The binder covered a mostly helical surface of YybR, a putative helix-turn-helix transcriptional regulator from Actinomycetes. All structures and binding effects described here were computed, not measured in a laboratory.

Target sequence: MLVLAALTESDYRFNALRRRVDGVSERMLAQTLQTLERDGLIVRTVLETIPPKVEYSLTPLGREVGSRLTDLIELIEGSMPAVLEARAEHDAR

Starting binder: SSEEEAARDLRRVGSLGRELVEKVMEQFSSPGGGEFADRVLEVLDKLEETVDRLLARRVAPRVMRKIKALVRALKFIVEELKRRRQ

Co-folded model of the target and the binder:
Amino acid sequence: MLVLAALTESDYRFNALRRRVDGVSERMLAQTLQTLERDGLIVRTVLETIPPKVEYSLTPLGREVGSRLTDLIELIEGSMPAVLEARAEHDAR
Amino acid sequence: SSEEEAARDLRRVGSLGRELVEKVMEQFSSPGGGEFADRVLEVLDKLEETVDRLLARRVAPRVMRKIKALVRALKFIVEELKRRRQ
């Protein structure tokens, strides 16, 4: 699960996002969010300062990048095995 | 043979798709992190080249044209992100 794909579902606080994106460490996620923010793909919003509450959401550009990446990956993963299998079956005749 | 080349290119499309996912994850985990656009564009360029070879051979052209359109749309967006950082 890509971080951008998770954020197309809803806004997330850090720990909720970490639970949603299996297999990502806290350090990796923090670095990812910093990079996405620097590149203008997400917005980091401070909801409260005491105790600190921070929420992450997509910018319009981040939503477009996230949806295009998801569409591309799903198309490749959904079609390449079937294309390869069909050609192998044809060649085996 | 040309059939073997097409099969290799089809498998390469799959591996480049997996590499795209990995590069997106690696780019975000790298301490320097600043060249997200370049790492993604490198994979997208290789993917487009491989798809173009498959299209020239008319291998799975409907699927390959859809993949190419998505690749080109992503390249345009990522290049725009790169320009904004200058």

Binder helices 1 and 3 supplied most contacts, spanning the surface from target Asp39 and Leu41 to target Leu84 and Arg87. Each mutant was compared with the working design, the best so far. Residues below belong to the binder unless assigned to the target.

## Mutant 1: L10Q/V13L

Leu10 rested on target Val83 and Leu84, and Val13 on target Ile76 and Met80. Swapping in L10Q/V13L was predicted to leave a far weaker binder. No reliable pose emerged, possibly because polar glutamine suited this nonpolar patch poorly, though the larger Leu13 may have contributed.

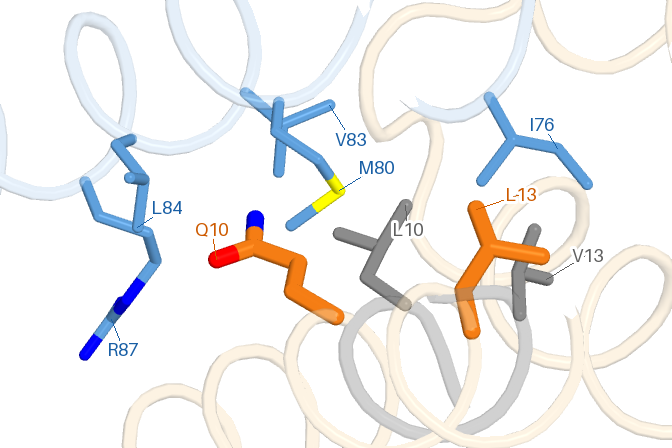
L10Q/V13L near target Ile76, Met80, Val83 and Leu84, with old side chains gray, new ones orange and target residues blue. Here and below, any dashes link polar atoms that lie close in one sampled model; the description keeps to bonds found in a majority of the models.

## Mutant 2: L47I/L74E

Leu47 in helix 2 grazed target Leu72 and Ile76, while Leu74 in helix 3 lay against target Arg68, Leu69 and Leu72. For L47I/L74E, the model expected binding to fall sharply. The binder could not be placed confidently, plausibly because burying glutamate among leucines is costly.

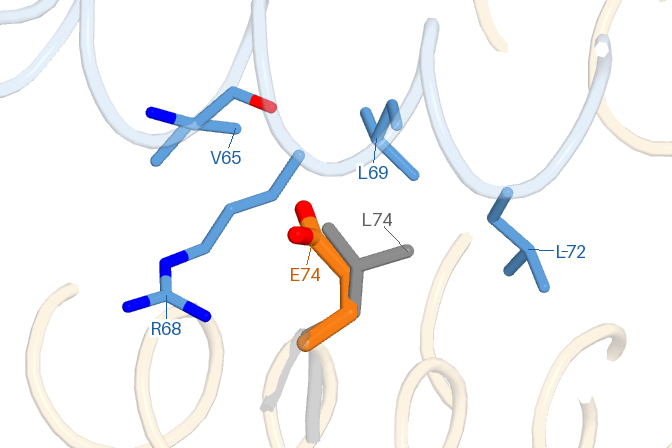
L74E with target Val65, Arg68, Leu69 and Leu72.

## Mutant 3: V21I/M25N

In helix 1, Val21 touched target Ile73, and Met25 scarcely reached target Met28. With V21I/M25N in place, the binder was predicted to outperform the working design, and both edits were kept. Ile21 added target Leu2, as did Asn25, which also formed backbone hydrogen bonds with target Met1, Val3 and Thr32. Either edit may have helped by securing the target's N-terminus.

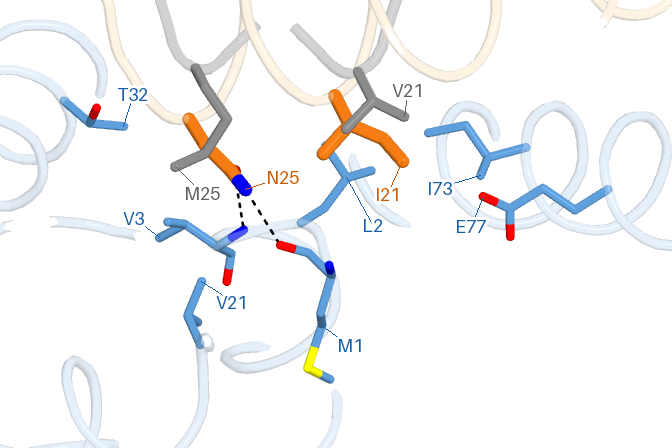
V21I/M25N with target Met1, Leu2, Val3, Thr32 and Ile73.

## Mutant 4: E3K/L20Y

Glu3 sat near the like-charged target Asp91, and Leu20 contacted target Leu69 and Ile73. Introducing E3K/L20Y gave a much weaker predicted binder, with no dependable pose. Tyrosine may have crowded the helix 1 interface, outweighing any relief of charge repulsion.

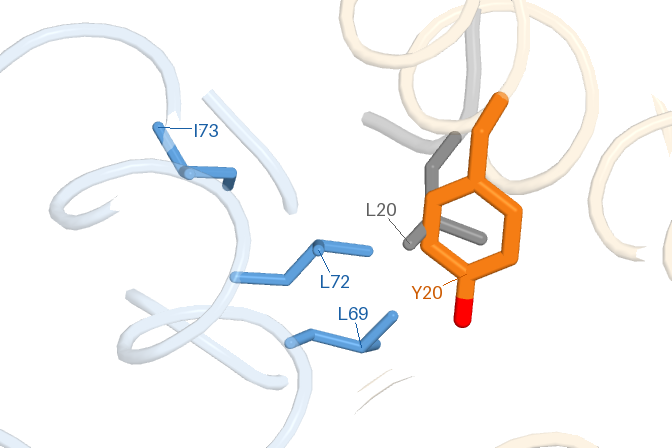
L20Y with target Leu69, Leu72 and Ile73.

## Mutant 5: L44K/L74A

Leu44 in helix 2 brushed target Leu72, and Leu74 met target Leu69. For L44K/L74A, binding was expected to drop steeply. The pose was unresolved. Alanine probably left a cavity, while lysine may have disturbed the binder's own packing.

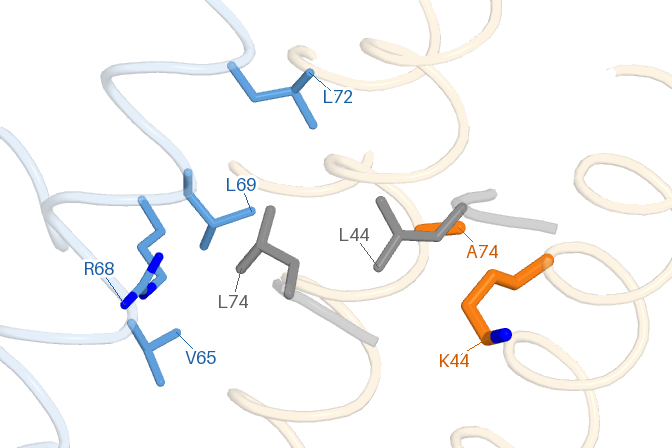
L44K/L74A laid onto the earlier design's pose, with target Val65, Arg68, Leu69 and Leu72.

## Mutant 6: E3A/N25R

Glu3 neighboured target Asp91, and Asn25 hydrogen-bonded to target Met1, Val3 and Thr32. With E3A/N25R, the binder fell far below the working design in the predictions. It adopted a different pose in which neither new residue held a contact. Arginine was perhaps too long to replace asparagine's close backbone bonds.

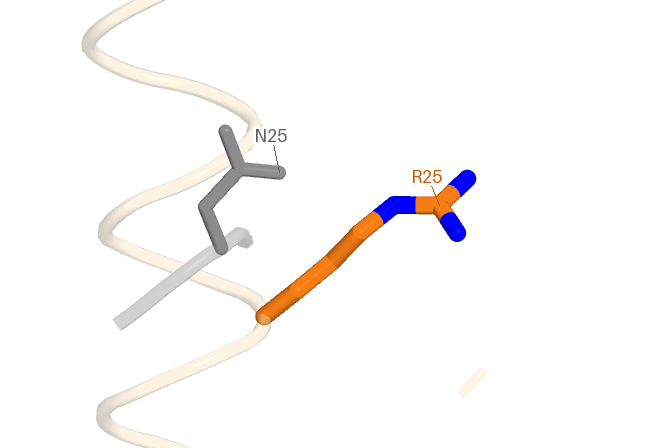
N25R, with the old binder laid onto the new pose.

## Mutant 7: Q27I/L70R

Gln27 touched target Gln31, Thr32 and Thr35, and Leu70 touched target Asp71 and Leu72. Swapping in Q27I/L70R left a predicted binder of about equal strength, which was not adopted. Ile27 had no stable contact, and Asn25 lost its bonds to target Val3 and Thr32. Arg70 lay along target Leu72 and Leu75, where its long aliphatic stem may have stood in for leucine.

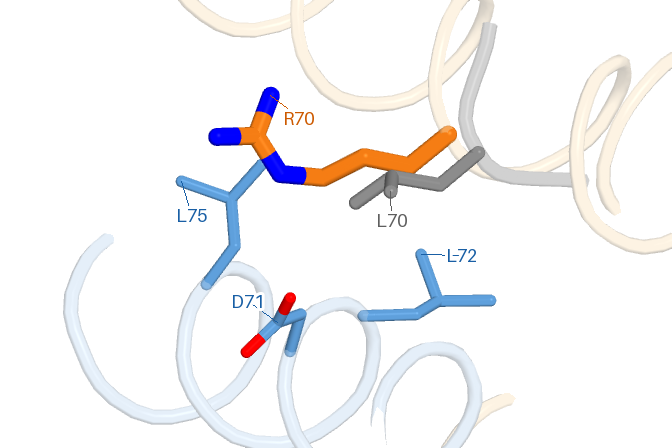
L70R with target Asp71, Leu72 and Leu75.

## Mutant 8: A73S/L81M

In helix 3, Ala73 abutted target Arg68, and Leu81 met target Asp39, Leu41 and Leu61. For A73S/L81M, the model expected binding to rise, and the pair was carried forward. Ser73 hydrogen-bonded to target Arg68, while Met81 retained target Leu41 and Leu61. The new bond was a plausible contributor, although the edits were not tested separately.

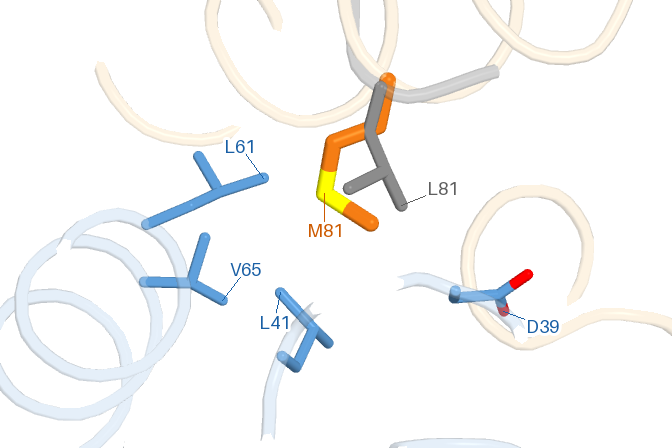
L81M with target Asp39, Leu41, Leu61 and Val65.

## Mutant 9: V63R/M81L

Val63 contacted target Ser79, and Met81 contacted target Leu41 and Leu61. With V63R/M81L in place, the modelled binder underperformed the working design. Leu81 kept the same partners, while Arg63 reached target Gly78 and bonded to the backbone of target Leu75. Leu10 and Arg11 lost target Leu84, which may have outweighed that bond.

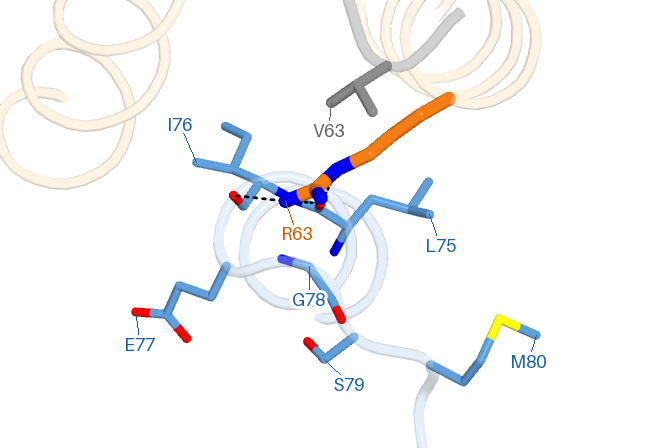
V63R with target Leu75, Gly78 and Ser79.

## Mutant 10: R11V/M81K

Arg11 leaned on target Leu84, and Met81 on target Leu41 and Leu61. Substituting R11V/M81K was predicted to weaken the binder greatly. The pose shifted, with Val11 only skimming target Leu84 and Lys81 losing target Leu41. Shorter reach at one end and charge beside leucines at the other were both possible causes.

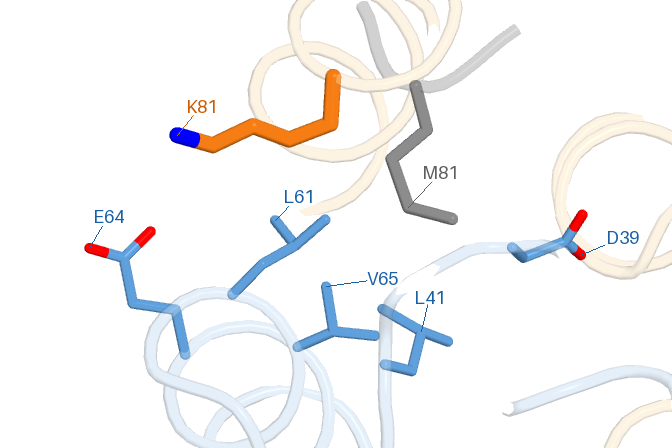
M81K with target Asp39, Leu41, Leu61 and Glu64.

## Mutant 11: G17H/L74F

Gly17 lay just within reach of target Ile73 and Ile76, and Leu74 nestled against target Arg68, Leu69 and Leu72. For G17H/L74F, computed binding fell heavily. No credible pose was found, suggesting too little room between the helices for one or both rings.

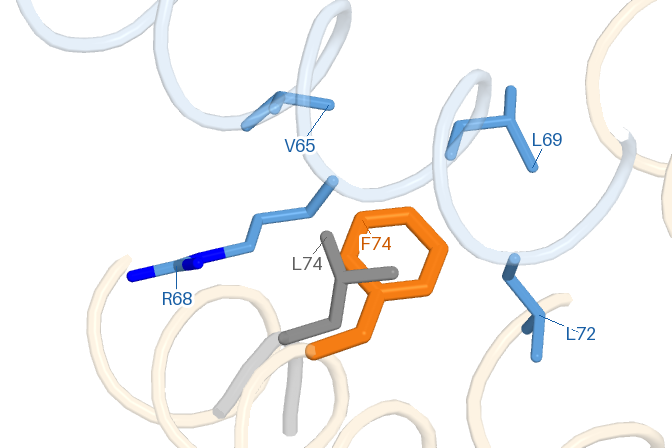
L74F with target Val65, Arg68, Leu69 and Leu72.

## Mutant 12: G14I/L20R

Gly14 lightly touched target Ile76 and Met80, while Leu20 covered target Leu69 and Ile73. Carrying G14I/L20R, the binder was predicted to trail the working design by a wide margin. Its placement was uncertain. Isoleucine may have clashed where glycine left space, and arginine would have brought charge onto a nonpolar surface.

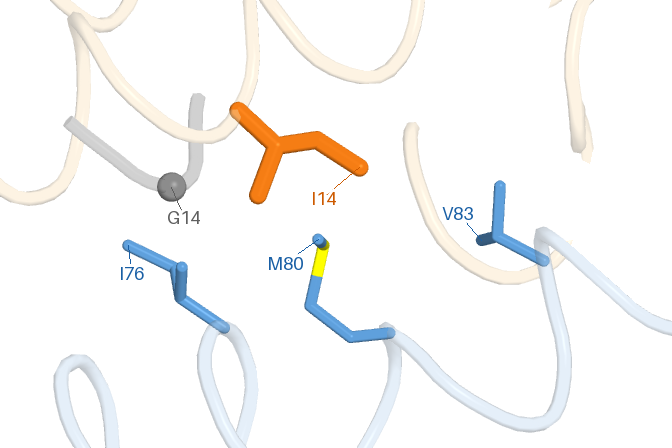
G14I with target Ile76, Met80 and Val83.

## Mutant 13: L10K/F36Y

Leu10 contacted target Val83 and Leu84, and Phe36 in helix 2 contacted target Leu4, Leu36, Leu41 and Val65. Swapping in L10K/F36Y produced a far weaker binder in the model. In a shifted pose, Lys10 kept only target Leu84, and Tyr36 had no lasting contact. As in mutant 1, polarity at position 10 was a possible cause.

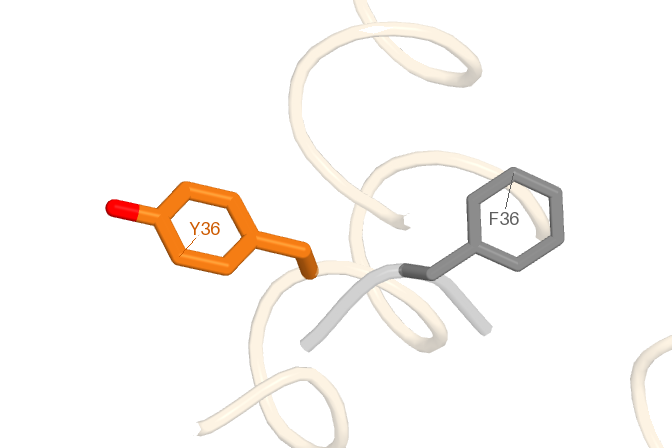
F36Y, with the old binder superimposed on the new pose.

## Mutant 14: A6I/F36K

Ala6 in helix 1 grazed target Arg87, while Phe36 lay against target Leu4, Leu36, Leu41 and Val65. For A6I/F36K, binding was expected to rise, and both edits joined the working design. Ile6 packed against target Arg87. Lys36 held no stable contact, but Phe28 gained target Thr35 and Leu36. This packing may have more than repaid the loss of the ring and of some Leu20 and Asn25 contacts.

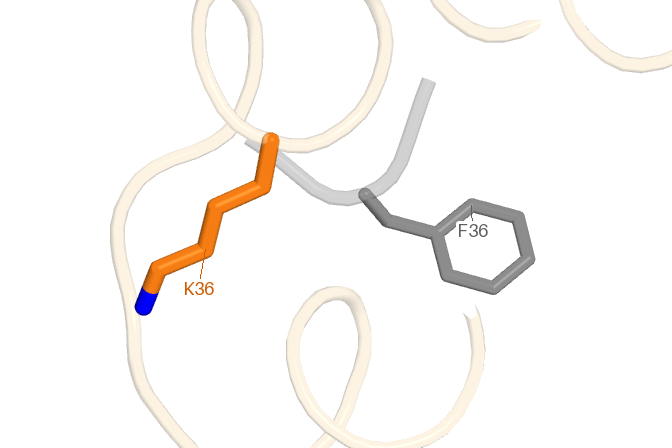
F36K, with the old binder overlaid on the new pose.

## Mutant 15: S2P/M81L

Ser2 had no regular target partner, and Met81 touched target Leu41. With S2P/M81L in place, the binder roughly matched the working design in predicted binding and was not retained. Pro2 stayed off the interface and Leu81 kept target Leu41, suggesting that leucine and methionine were interchangeable here.

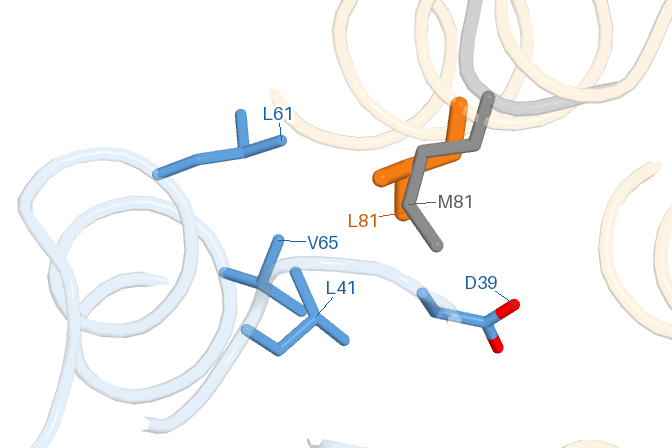
M81L with target Asp39, Leu41, Leu61 and Val65.

## Mutant 16: V24I/L70Q

Val24 met target Leu2 and Leu69, and Leu70 spanned target Arg68, Asp71 and Leu72. Introducing V24I/L70Q left a weaker predicted binder. Ile24 preserved its contacts, whereas Gln70 kept only target Leu72. Glutamine may have offered less nonpolar surface than leucine or the stem of arginine.

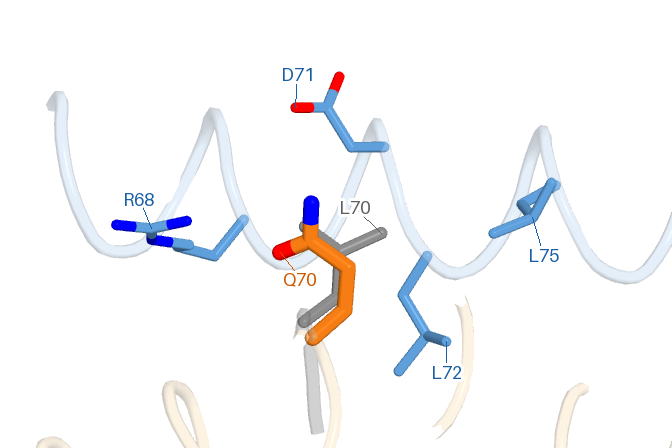
L70Q with target Arg68, Asp71, Leu72 and Leu75.

## Mutant 17: Q27Y/R85G

Gln27 now only brushed target Thr35, and Arg85 formed a salt bridge with target Asp39. For Q27Y/R85G, the model expected binding to hold about level, and the working design stayed unchanged. Gly85 lost the bridge, but Tyr27 hydrogen-bonded to the same aspartate, possibly compensating.

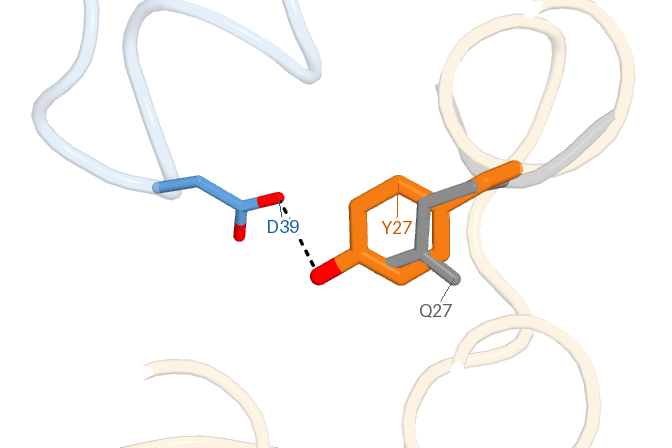
Q27Y with target Asp39.

## Mutant 18: F28L/L70Q

Phe28 covered target Thr35, Leu36 and Leu41, and Leu70 touched target Arg68, Asp71 and Leu72. With F28L/L70Q, the binder was predicted to underperform the working design. Leu28 traded target Leu41 for target Thr32 and made a backbone hydrogen bond with target Thr35. Gln70 again kept only target Leu72, a loss shared with mutant 16 that implicated L70Q without isolating it.

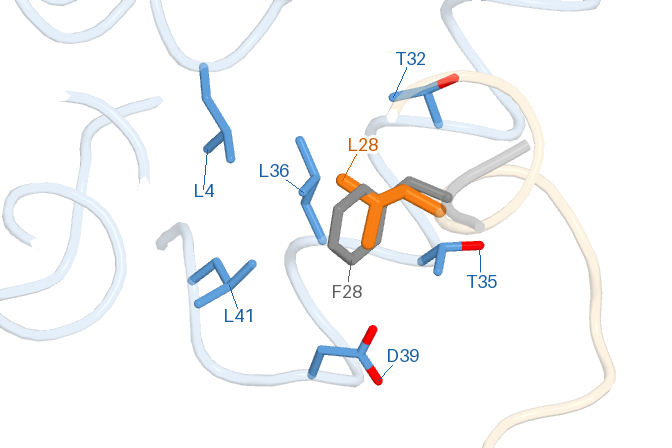
F28L with target Thr32, Thr35, Leu36 and Leu41.

## Mutant 19: L10R/M81W

Leu10 sat on target Val83 and Leu84, and Met81 on target Leu41. Swapping in L10R/M81W was predicted to give a much weaker binder. Trp81 added target Asp39, but Arg10 merely skimmed target Ser79 and Pro81, and Glu3 lost a salt bridge with target Arg87. The start of helix 1 had probably lost its anchor.

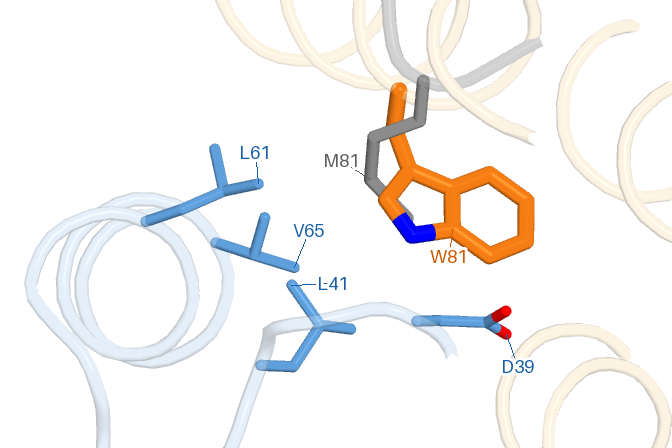
M81W with target Asp39, Leu41, Leu61 and Val65.

## The resulting design

Mutant 14 was the best overall, combining A6I/V21I/M25N/F36K/A73S/L81M. It was predicted to bind far better than the starting design, through a confidently modelled interface.

Final sequence: SSEEEIARDLRRVGSLGRELIEKVNEQFSSPGGGEKADRVLEVLDKLEETVDRLLARRVAPRVMRKIKALVRSLKFIVEEMKRRRQ

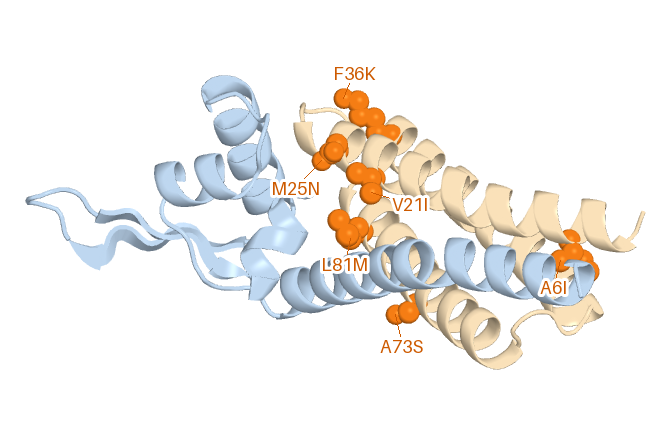
The final complex, with the target pale blue, the binder pale orange and side chains that differ from the start as orange spheres.

The predictions favored a nonpolar face across binder helices 1 and 3. Its main supports appeared to be Leu10 on target Val83 and Leu84, Leu20 and Leu74 on target Leu69, and Leu70 on target Leu72. Ile6, Val13, Ile21, Phe28, Ile67 and methionine or leucine at position 81 extended this face. Small hydrogen-bonding residues at positions 25 and 73 accompanied gains, whereas Phe36 and the Arg85 salt bridge could be given up alongside other edits.

Because edits came in pairs, these preferences remain inferences. The predictions argued against polar or charged residues at position 10, tyrosine or arginine at 20, and charged, tiny or aromatic residues at 74. They also disfavored mutants with bulk in place of Gly14 or Gly17, arginine at 25 or 63, glutamine at 70 or lysine at 81.